The target was a protein from Rubritalea containing a class 1 helix-hairpin-helix DNA-binding motif, possibly as one domain of a larger chain. The site of interest ran from one helix, through a glycine-rich loop, into the start of the next helix.

Target sequence: MALDSNKVITESISINTSSRDELMQLPGIGETTANAIIEGRPFKLVTDITKVRGIGPKTLEKLKPYITL

The binder was an antibody Fv, with a heavy and a light chain.

Starting design: VH: EVQLVQSGAEVKKPGASVKVSCKASGYTDTDYAISWVRQAPGQRLEWMGYIVLGSPTTKYNEKFTGRVTITRDTSASTAYMELSSLRSEDTAVYYCARGYYNENDDLVGPLDYWGQGTLVTVSS VL: DIQMTQSPSSLSASVGDRVTITCRASQDIIPFLNWYQQKPGKAPKLLLYYADSLQSGVPSRFSGSGSGTDYTLTISSLQPEDFATYFCQQAYDYPLTFGGGTKVEIK

Here is the predicted structure of the unmutated complex.
Amino acid sequence: MALDSNKVITESISINTSSRDELMQLPGIGETTANAIIEGRPFKLVTDITKVRGIGPKTLEKLKPYITL
Amino acid sequence: EVQLVQSGAEVKKPGASVKVSCKASGYTDTDYAISWVRQAPGQRLEWMGYIVLGSPTTKYNEKFTGRVTITRDTSASTAYMELSSLRSEDTAVYYCARGYYNENDDLVGPLDYWGQGTLVTVSS
Amino acid sequence: DIQMTQSPSSLSASVGDRVTITCRASQDIIPFLNWYQQKPGKAPKLLLYYADSLQSGVPSRFSGSGSGTDYTLTISSLQPEDFATYFCQQAYDYPLTFGGGTKVEIK
């Protein structure tokens, strides 16, 4: 299910443990970026995800409500 | 090895224009932008704008609106910065610097390689 | 514009000393803070990016930390070649802005 402000979201997506398919539910996260997230694990801070190319300030702000470590 | 080589020093009178070149080599990734950053004597670095070498995407610092134009020649792997209506306070070293361009954020990442600098002196 | 404040503006230290330089942003920029070294007559050189990531080829005695508005550059054991001015820079929003610099002098 796509993550959207109009959808019921019952859980956060872990940037350290969630599957590729779960990561791809995040806004703006396709297969290439999801693979890069997995390759960059582990992250010490949620904001360390920005070290993945394609994730800058605007993208991070979109992701923050839906992600955890 | 990545290199950015800039054109030589310039001396200009107030009201003139200057165009500085920056030739990039040692990489082929089109997702890099060339930023222009200046440093007046004893002053902090000041970002002027960028151009993405692989596309016509530009961004400018609004402090220079109407006076700065950043262009590219993709066949020569060269970026240009032109500053018009020069004033004495435009005397500075002008650097080009490479940073990864994040299209989704419309933002340039860390400036990982820099040109050697071009001194532009504006004197009346 | 996001204002960047560095302290101290200058310092003197001996070879082998631990040196700490601070940088404060006028708003939360985590982790979009870069550090540069500039030697006299030379272009800046990237040391650390996004608060704590060490740029390739930079000695491990350089490290970064911080979050929110407050950031620190640390040189764990100062070397003679570390005489330079150090600048922080926010990469969070346009215009990109730099700190005023910290000049490090070797005794």

All the structures and binding changes here were computed, not measured. Numbering runs sequentially along each chain, without an antibody scheme. Binder residues are marked heavy or light, and the rest belong to the target.

At the start, heavy Asp105 in CDR-H3 hydrogen-bonded to the backbone of Gly56, Lys58 and Thr59, and to the Thr59 side chain. Heavy Tyr32 and heavy Tyr100 met Arg53. Light Phe32 covered Thr50, Gly56 and Pro57, while light Asp52 formed a salt bridge with Lys51.

## Variant 1: heavy D106Y

Heavy D106Y, in CDR-H3, was predicted to destabilize the complex. The aspartate had no consistent target contact, and the variant could not be placed reliably, so the contacts offered no explanation. Losing a negative charge near Lys58 may have mattered.

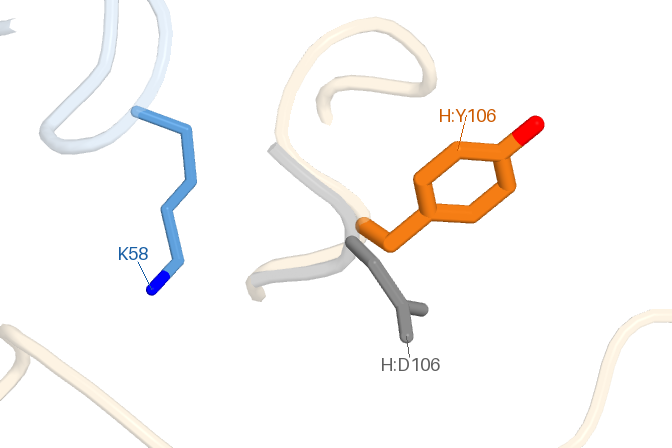
Heavy D106Y near Lys58, with the old side chain gray, the new one orange and target residues blue. Only one of the repeated predictions is pictured each time, with dashes for its possible hydrogen bonds; some don't hold up in repeat predictions, and the text doesn't count them.

## Variant 2: light Y92P

With light Y92P, computed binding went down. The CDR-L3 tyrosine had rested against Pro57, and the new arrangement was uncertain. Proline restricts the backbone, so it may have distorted the loop.

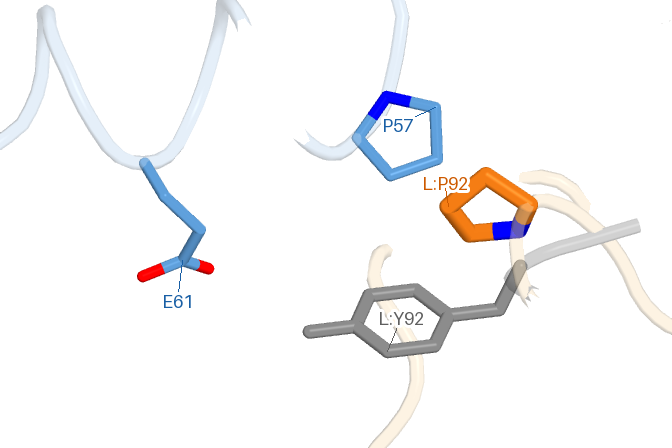
Light Y92P laid onto the earlier design's pose, with Pro57 and Glu61.

## Variant 3: heavy D105T + light S53Q

Heavy D105T + light S53Q lowered computed binding. Both replaced hydrogen-bonding residues: heavy Asp105 at the start of the second helix, and light Ser53, in CDR-L2, at Lys51. No dependable structure emerged, but a neutral threonine would plausibly struggle to replace a carboxylate facing backbone NH groups.

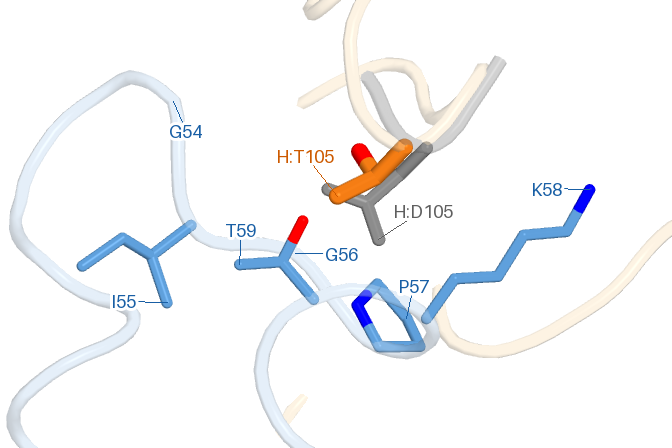
Heavy D105T laid onto the earlier design's pose, with Gly54 through Thr59.

## Variant 4: heavy Y32W + heavy D105W

Heavy Y32W + heavy D105W was predicted to destabilize the complex. The pair removed the CDR-H1 tyrosine that hydrogen-bonded to Arg53, along with the carboxylate at the helix start. Where the bulky rings would settle was unclear, and either could have been responsible.

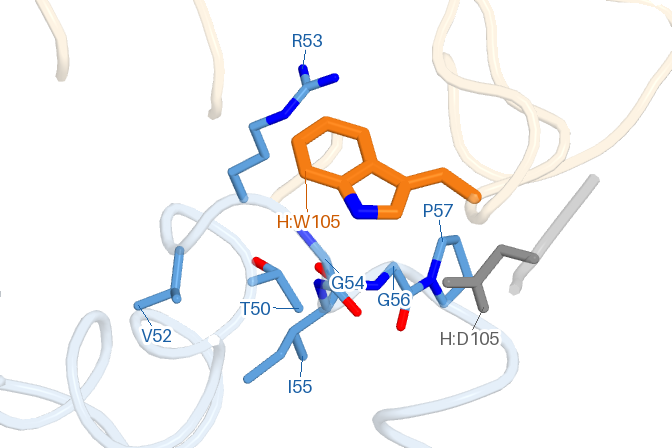
Heavy D105W with Thr50 and Val52 through Pro57.

## Variant 5: light P31I + light Y92N

Light P31I + light Y92N left computed binding about the same. In CDR-L1, light Ile31 met Thr47 where the proline had met Thr50. Light Asn92 lost contact with Pro57, as did heavy Leu107, and other contacts with Gly54 and Gly56 lapsed. Why these losses cost so little was unclear. The starting design remained the best so far.

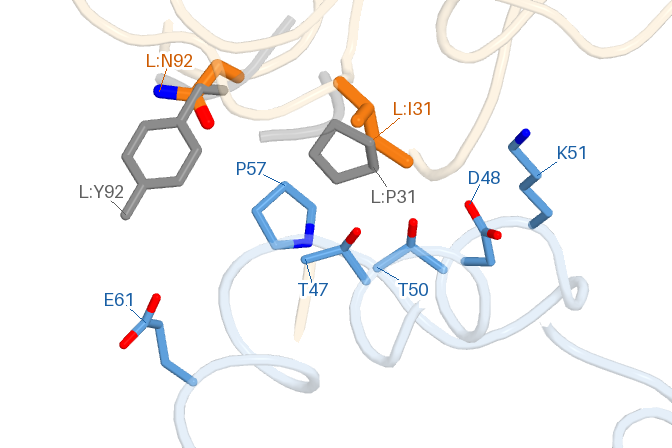
Light P31I + light Y92N with Thr47, Thr50, Lys51 and Pro57.

## Variant 6: heavy N102M

Heavy N102M was predicted to stabilize the complex. The CDR-H3 asparagine had lain against Gly54, whereas methionine reached Gly56 too. Glycines leave the backbone exposed, and a long, flexible, nonpolar side chain probably covered that surface better. This became the best design so far.

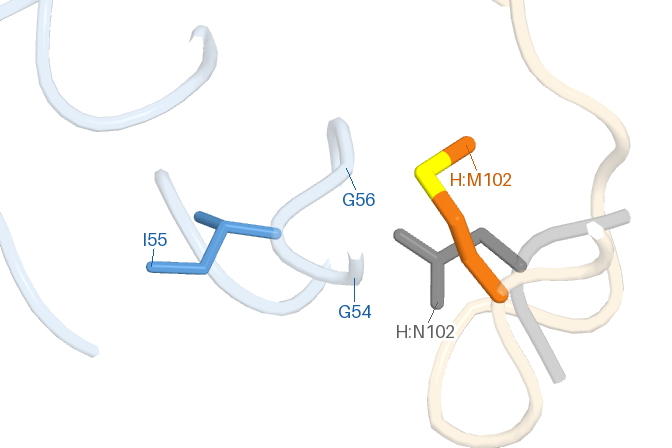
Heavy N102M with Gly54, Ile55 and Gly56.

## Variant 7: heavy L107I + light P31I + light Y50S

Computed binding went up with heavy L107I + light P31I + light Y50S. Heavy Ile107 only grazed Pro57, which the leucine had pressed against. Light Ile31 met Lys51 in place of Thr50, and light Ser50, in CDR-L2, kept the Lys51 contact but gave up Thr50.

Nearby, light Ile30 gained contacts with Thr47 and Leu60. That nonpolar packing may have outweighed losing the salt bridge from heavy Asp29 to Arg53 and the hydrogen bond from light Ser53 to Lys51. All three changes were carried forward.

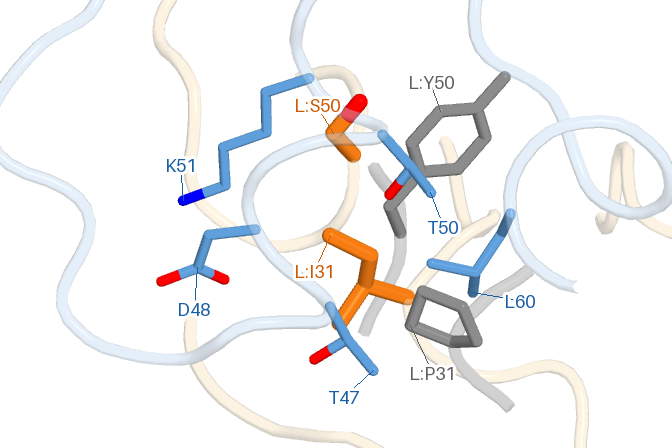
Light P31I + light Y50S with Thr47, Thr50, Lys51 and Leu60.

## Variant 8: heavy N104K + heavy D105G

Heavy N104K + heavy D105G sent computed binding sharply down. Heavy Asn104 had only brushed Gly28, Lys58 and Thr59, and the new structure was unreliable. Glycine deleted the hydrogen-bonding carboxylate, while lysine added positive charge near Lys58, so both could have hurt.

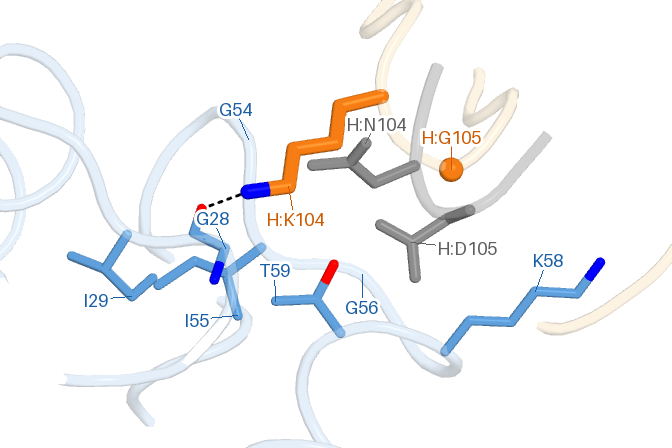
Heavy N104K + heavy D105G with Gly28, Gly56, Lys58 and Thr59.

## Variant 9: heavy D106E + light Y94L

Heavy D106E + light Y94L was predicted to stabilize the complex. Heavy Asp106 had by now been just within reach of Lys58, and glutamate, one carbon longer, formed a salt bridge with it. Light position 94, in CDR-L3, had no lasting target contact before or after. The bridge was the likelier cause, though it was not tested alone. Both changes joined the best design so far.

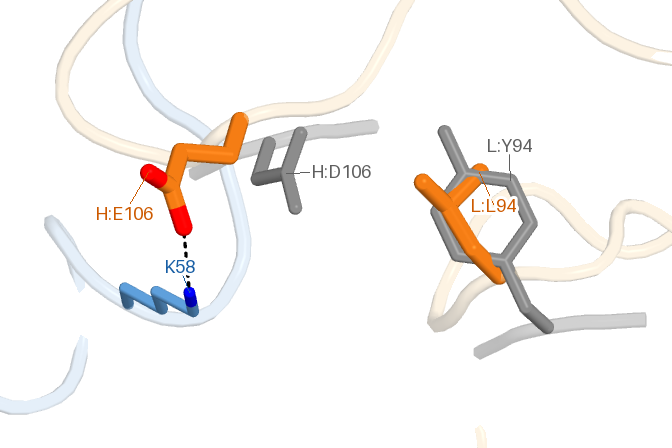
Heavy D106E + light Y94L with Lys58.

## Variant 10: light Y92I

Computed binding held about steady with light Y92I. Isoleucine sat against Pro57 as tyrosine had, suggesting that an aromatic ring was not required here. The tyrosine stayed.

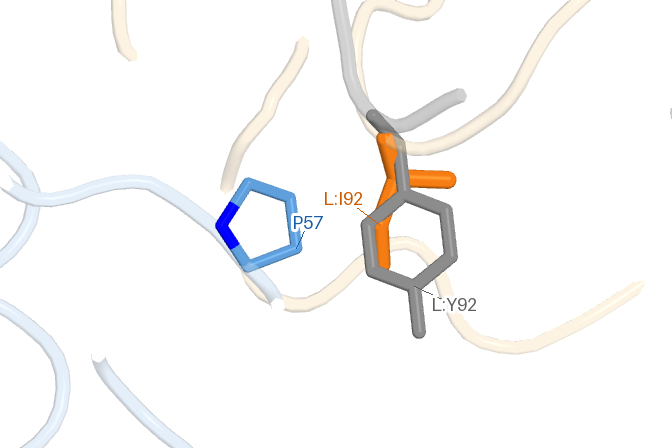
Light Y92I with Pro57.

## Variant 11: heavy M102N + heavy N104G + light I31F

Heavy M102N + heavy N104G + light I31F was predicted to destabilize the complex greatly. Heavy Asn102 hydrogen-bonded to the Gly54 backbone but no longer covered Gly56. Heavy Gly104 remained marginal, and light Phe31 left Lys51, merely skimming Thr47 and Thr50. Heavy Asp105 also lost contact with Pro57. New contacts from heavy Tyr100 and heavy Ile107 apparently could not compensate.

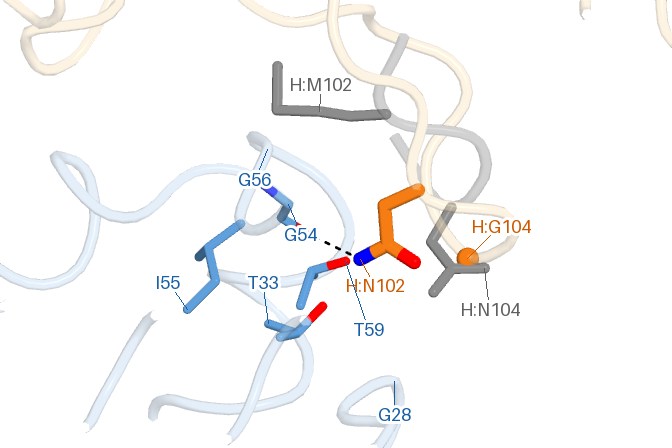
Heavy M102N + heavy N104G with Gly28, Gly54, Gly56 and Thr59.

## Variant 12: light S50K

Light S50K drove computed binding far down. Yet the lysine kept the Lys51 contact, reached Thr50, and hydrogen-bonded to the backbone of Thr50 and Val52. Elsewhere, heavy Asn104 gained a hydrogen bond to Gly28, while light Ile30 lost Thr47. A long, positive side chain beside Lys51 probably cost more than the new bonds returned.

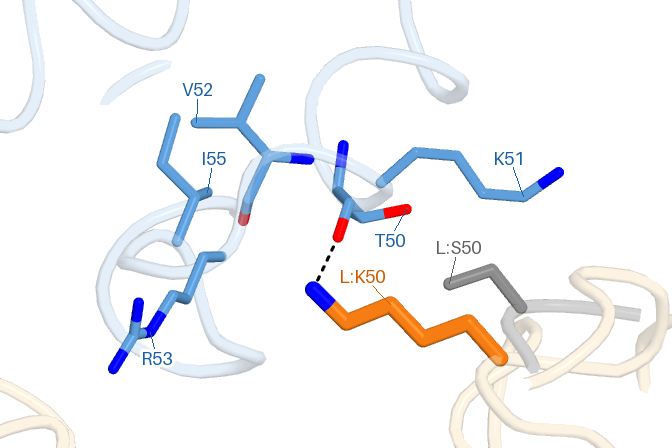
Light S50K with Thr50, Lys51, Val52 and Arg53.

## Variant 13: heavy I107L + light S50E

With heavy I107L + light S50E, computed binding fell. Leucine restored the firmer Pro57 contact, and the glutamate hydrogen-bonded to Lys51, as did light Ser53, though no new salt bridge formed. Meanwhile, heavy Met102 lost Gly56, heavy Asp105 lost Pro57, and heavy Glu106 lost its bridge to Lys58. The local gains seemed to come at the expense of CDR-H3.

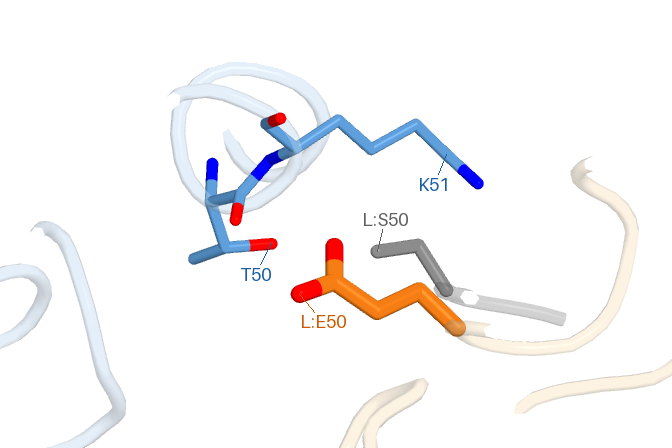
Light S50E with Thr50 and Lys51.

## Variant 14: heavy N104Y + heavy D105Q + light D52E

Heavy N104Y + heavy D105Q + light D52E was predicted to destabilize the complex severely. The changes enlarged a marginal residue, neutralized the carboxylate at the helix start, and lengthened the salt-bridge partner of Lys51. With no trustworthy placement, their effects could not be separated.

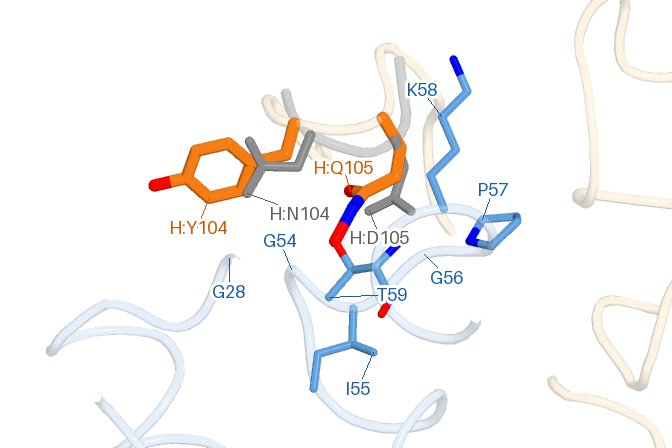
Heavy N104Y + heavy D105Q with Gly28 and Gly54 through Thr59.

## Variant 15: light S50Y

Light S50Y, a return to the starting residue, brought computed binding down. Tyrosine regained Thr50 and kept Lys51, so contacts alone did not explain the drop. The result did isolate serine as preferable in this setting, perhaps because a small residue let the neighboring loops sit better.

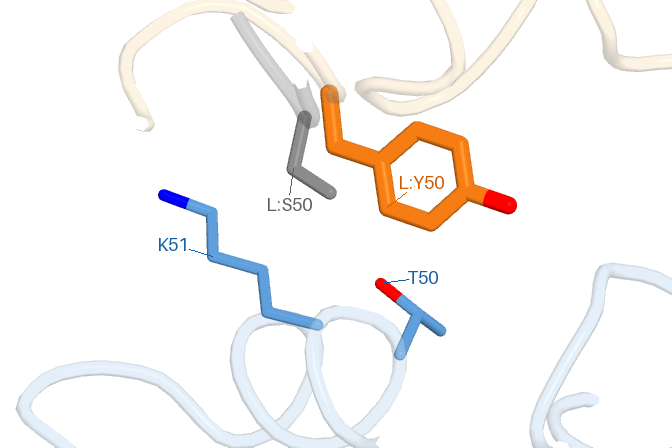
Light S50Y with Thr50 and Lys51.

## Variant 16: heavy M102I + heavy D105G + light S50D

Computed binding dropped steeply with heavy M102I + heavy D105G + light S50D. The changes shortened the side chain covering Gly54 and Gly56, removed the carboxylate at the helix start, and put an acid beside Lys51. The binding geometry was left unresolved, as in the earlier variants lacking heavy Asp105.

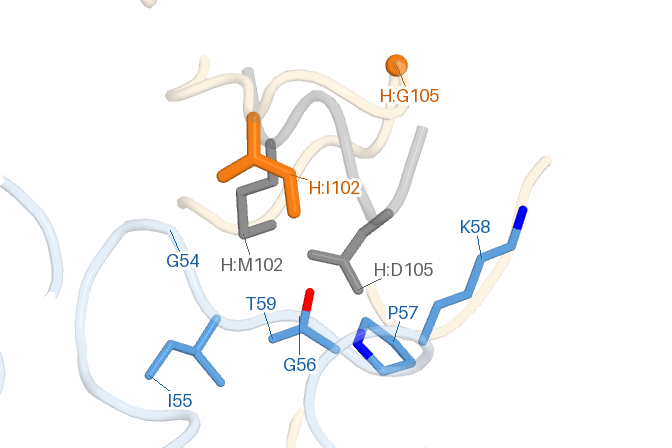
Heavy M102I + heavy D105G laid onto the earlier design's pose, with Gly54 through Thr59.

## Variant 17: heavy M102D + heavy I107L

Heavy M102D + heavy I107L was predicted to destabilize the complex strongly. The binder shifted, leaving heavy Asp102 at the fringe of Gly54 and Thr59, and heavy Leu107 without a consistent contact. Heavy Asp105 lost Gly56 and Pro57, and heavy Lys59 approached the like-charged Lys58. A short, charged side chain was probably a poor cover for the glycine loop.

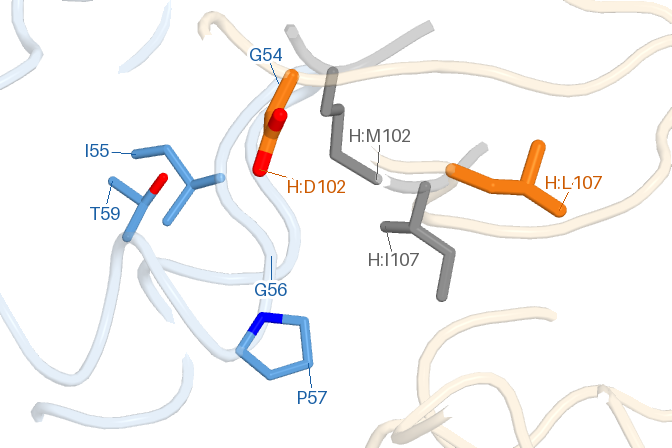
Heavy M102D + heavy I107L with Gly54, Gly56, Pro57 and Thr59.

## Variant 18: heavy D29E + heavy D105N + light S50D

Heavy D29E + heavy D105N + light S50D pushed computed binding far down. Heavy position 29, in CDR-H1, had no stable contact either way. Heavy Asn105 kept the hydrogen bonds to Lys58 and Thr59 but lost the one to Gly56, along with the Pro57 contact. Light Asp50 hydrogen-bonded to Lys51 through its backbone, and light Ser53 regained its bond there. This hinted that charge mattered at heavy position 105 as well as shape, although the other changes could have contributed.

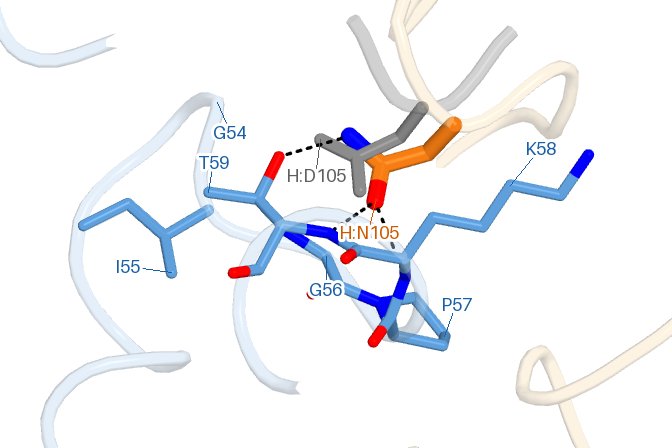
Heavy D105N with Gly54 through Thr59.

## What the predictions favored

The best design overall was variant 9, carrying heavy N102M + D106E + L107I and light P31I + Y50S + Y94L. Its computed binding was far above that of the start, with moderate confidence in the modelled interface.

Final design: VH: EVQLVQSGAEVKKPGASVKVSCKASGYTDTDYAISWVRQAPGQRLEWMGYIVLGSPTTKYNEKFTGRVTITRDTSASTAYMELSSLRSEDTAVYYCARGYYMENDEIVGPLDYWGQGTLVTVSS VL: DIQMTQSPSSLSASVGDRVTITCRASQDIIIFLNWYQQKPGKAPKLLLYSADSLQSGVPSRFSGSGSGTDYTLTISSLQPEDFATYFCQQAYDLPLTFGGGTKVEIK

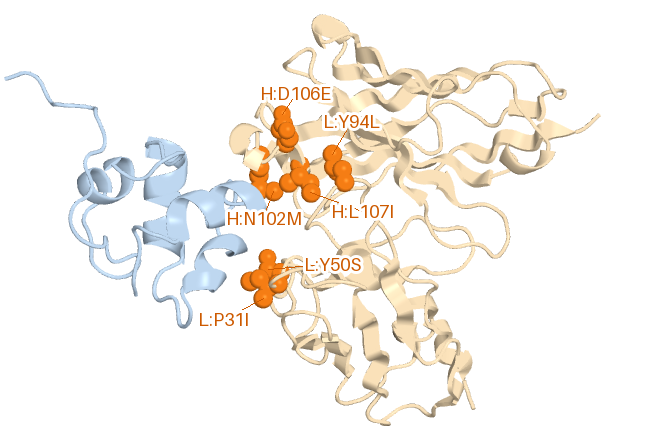
The whole final complex, with the target pale blue, the binder pale orange and side chains that differ from the start as orange spheres.

The predictions favored a short carboxylate at heavy 105, facing the backbone of Gly56, Lys58 and Thr59. Every variant replacing it lost computed binding, though each carried other changes. They also favored flexible, nonpolar methionine at heavy 102 over Gly54 and Gly56, and probably an acid at heavy 106 long enough to reach Lys58. Heavy Tyr32 and heavy Tyr100 remained the partners of Arg53.

On the light chain, the favored arrangement put isoleucines at 30 and 31 against Thr47 and Lys51, and phenylalanine at 32 across Thr50, Gly56 and Pro57. Lys51 also had a small serine at light 50 and an aspartate at light 52 for its salt bridge. Light 92 accepted tyrosine or isoleucine against Pro57.

The predictions argued against proline at light 92, tyrosine at heavy 106, bulk or positive charge at light 50, and any added contact that loosened the hold of CDR-H3 on the glycine loop and the helix beyond it.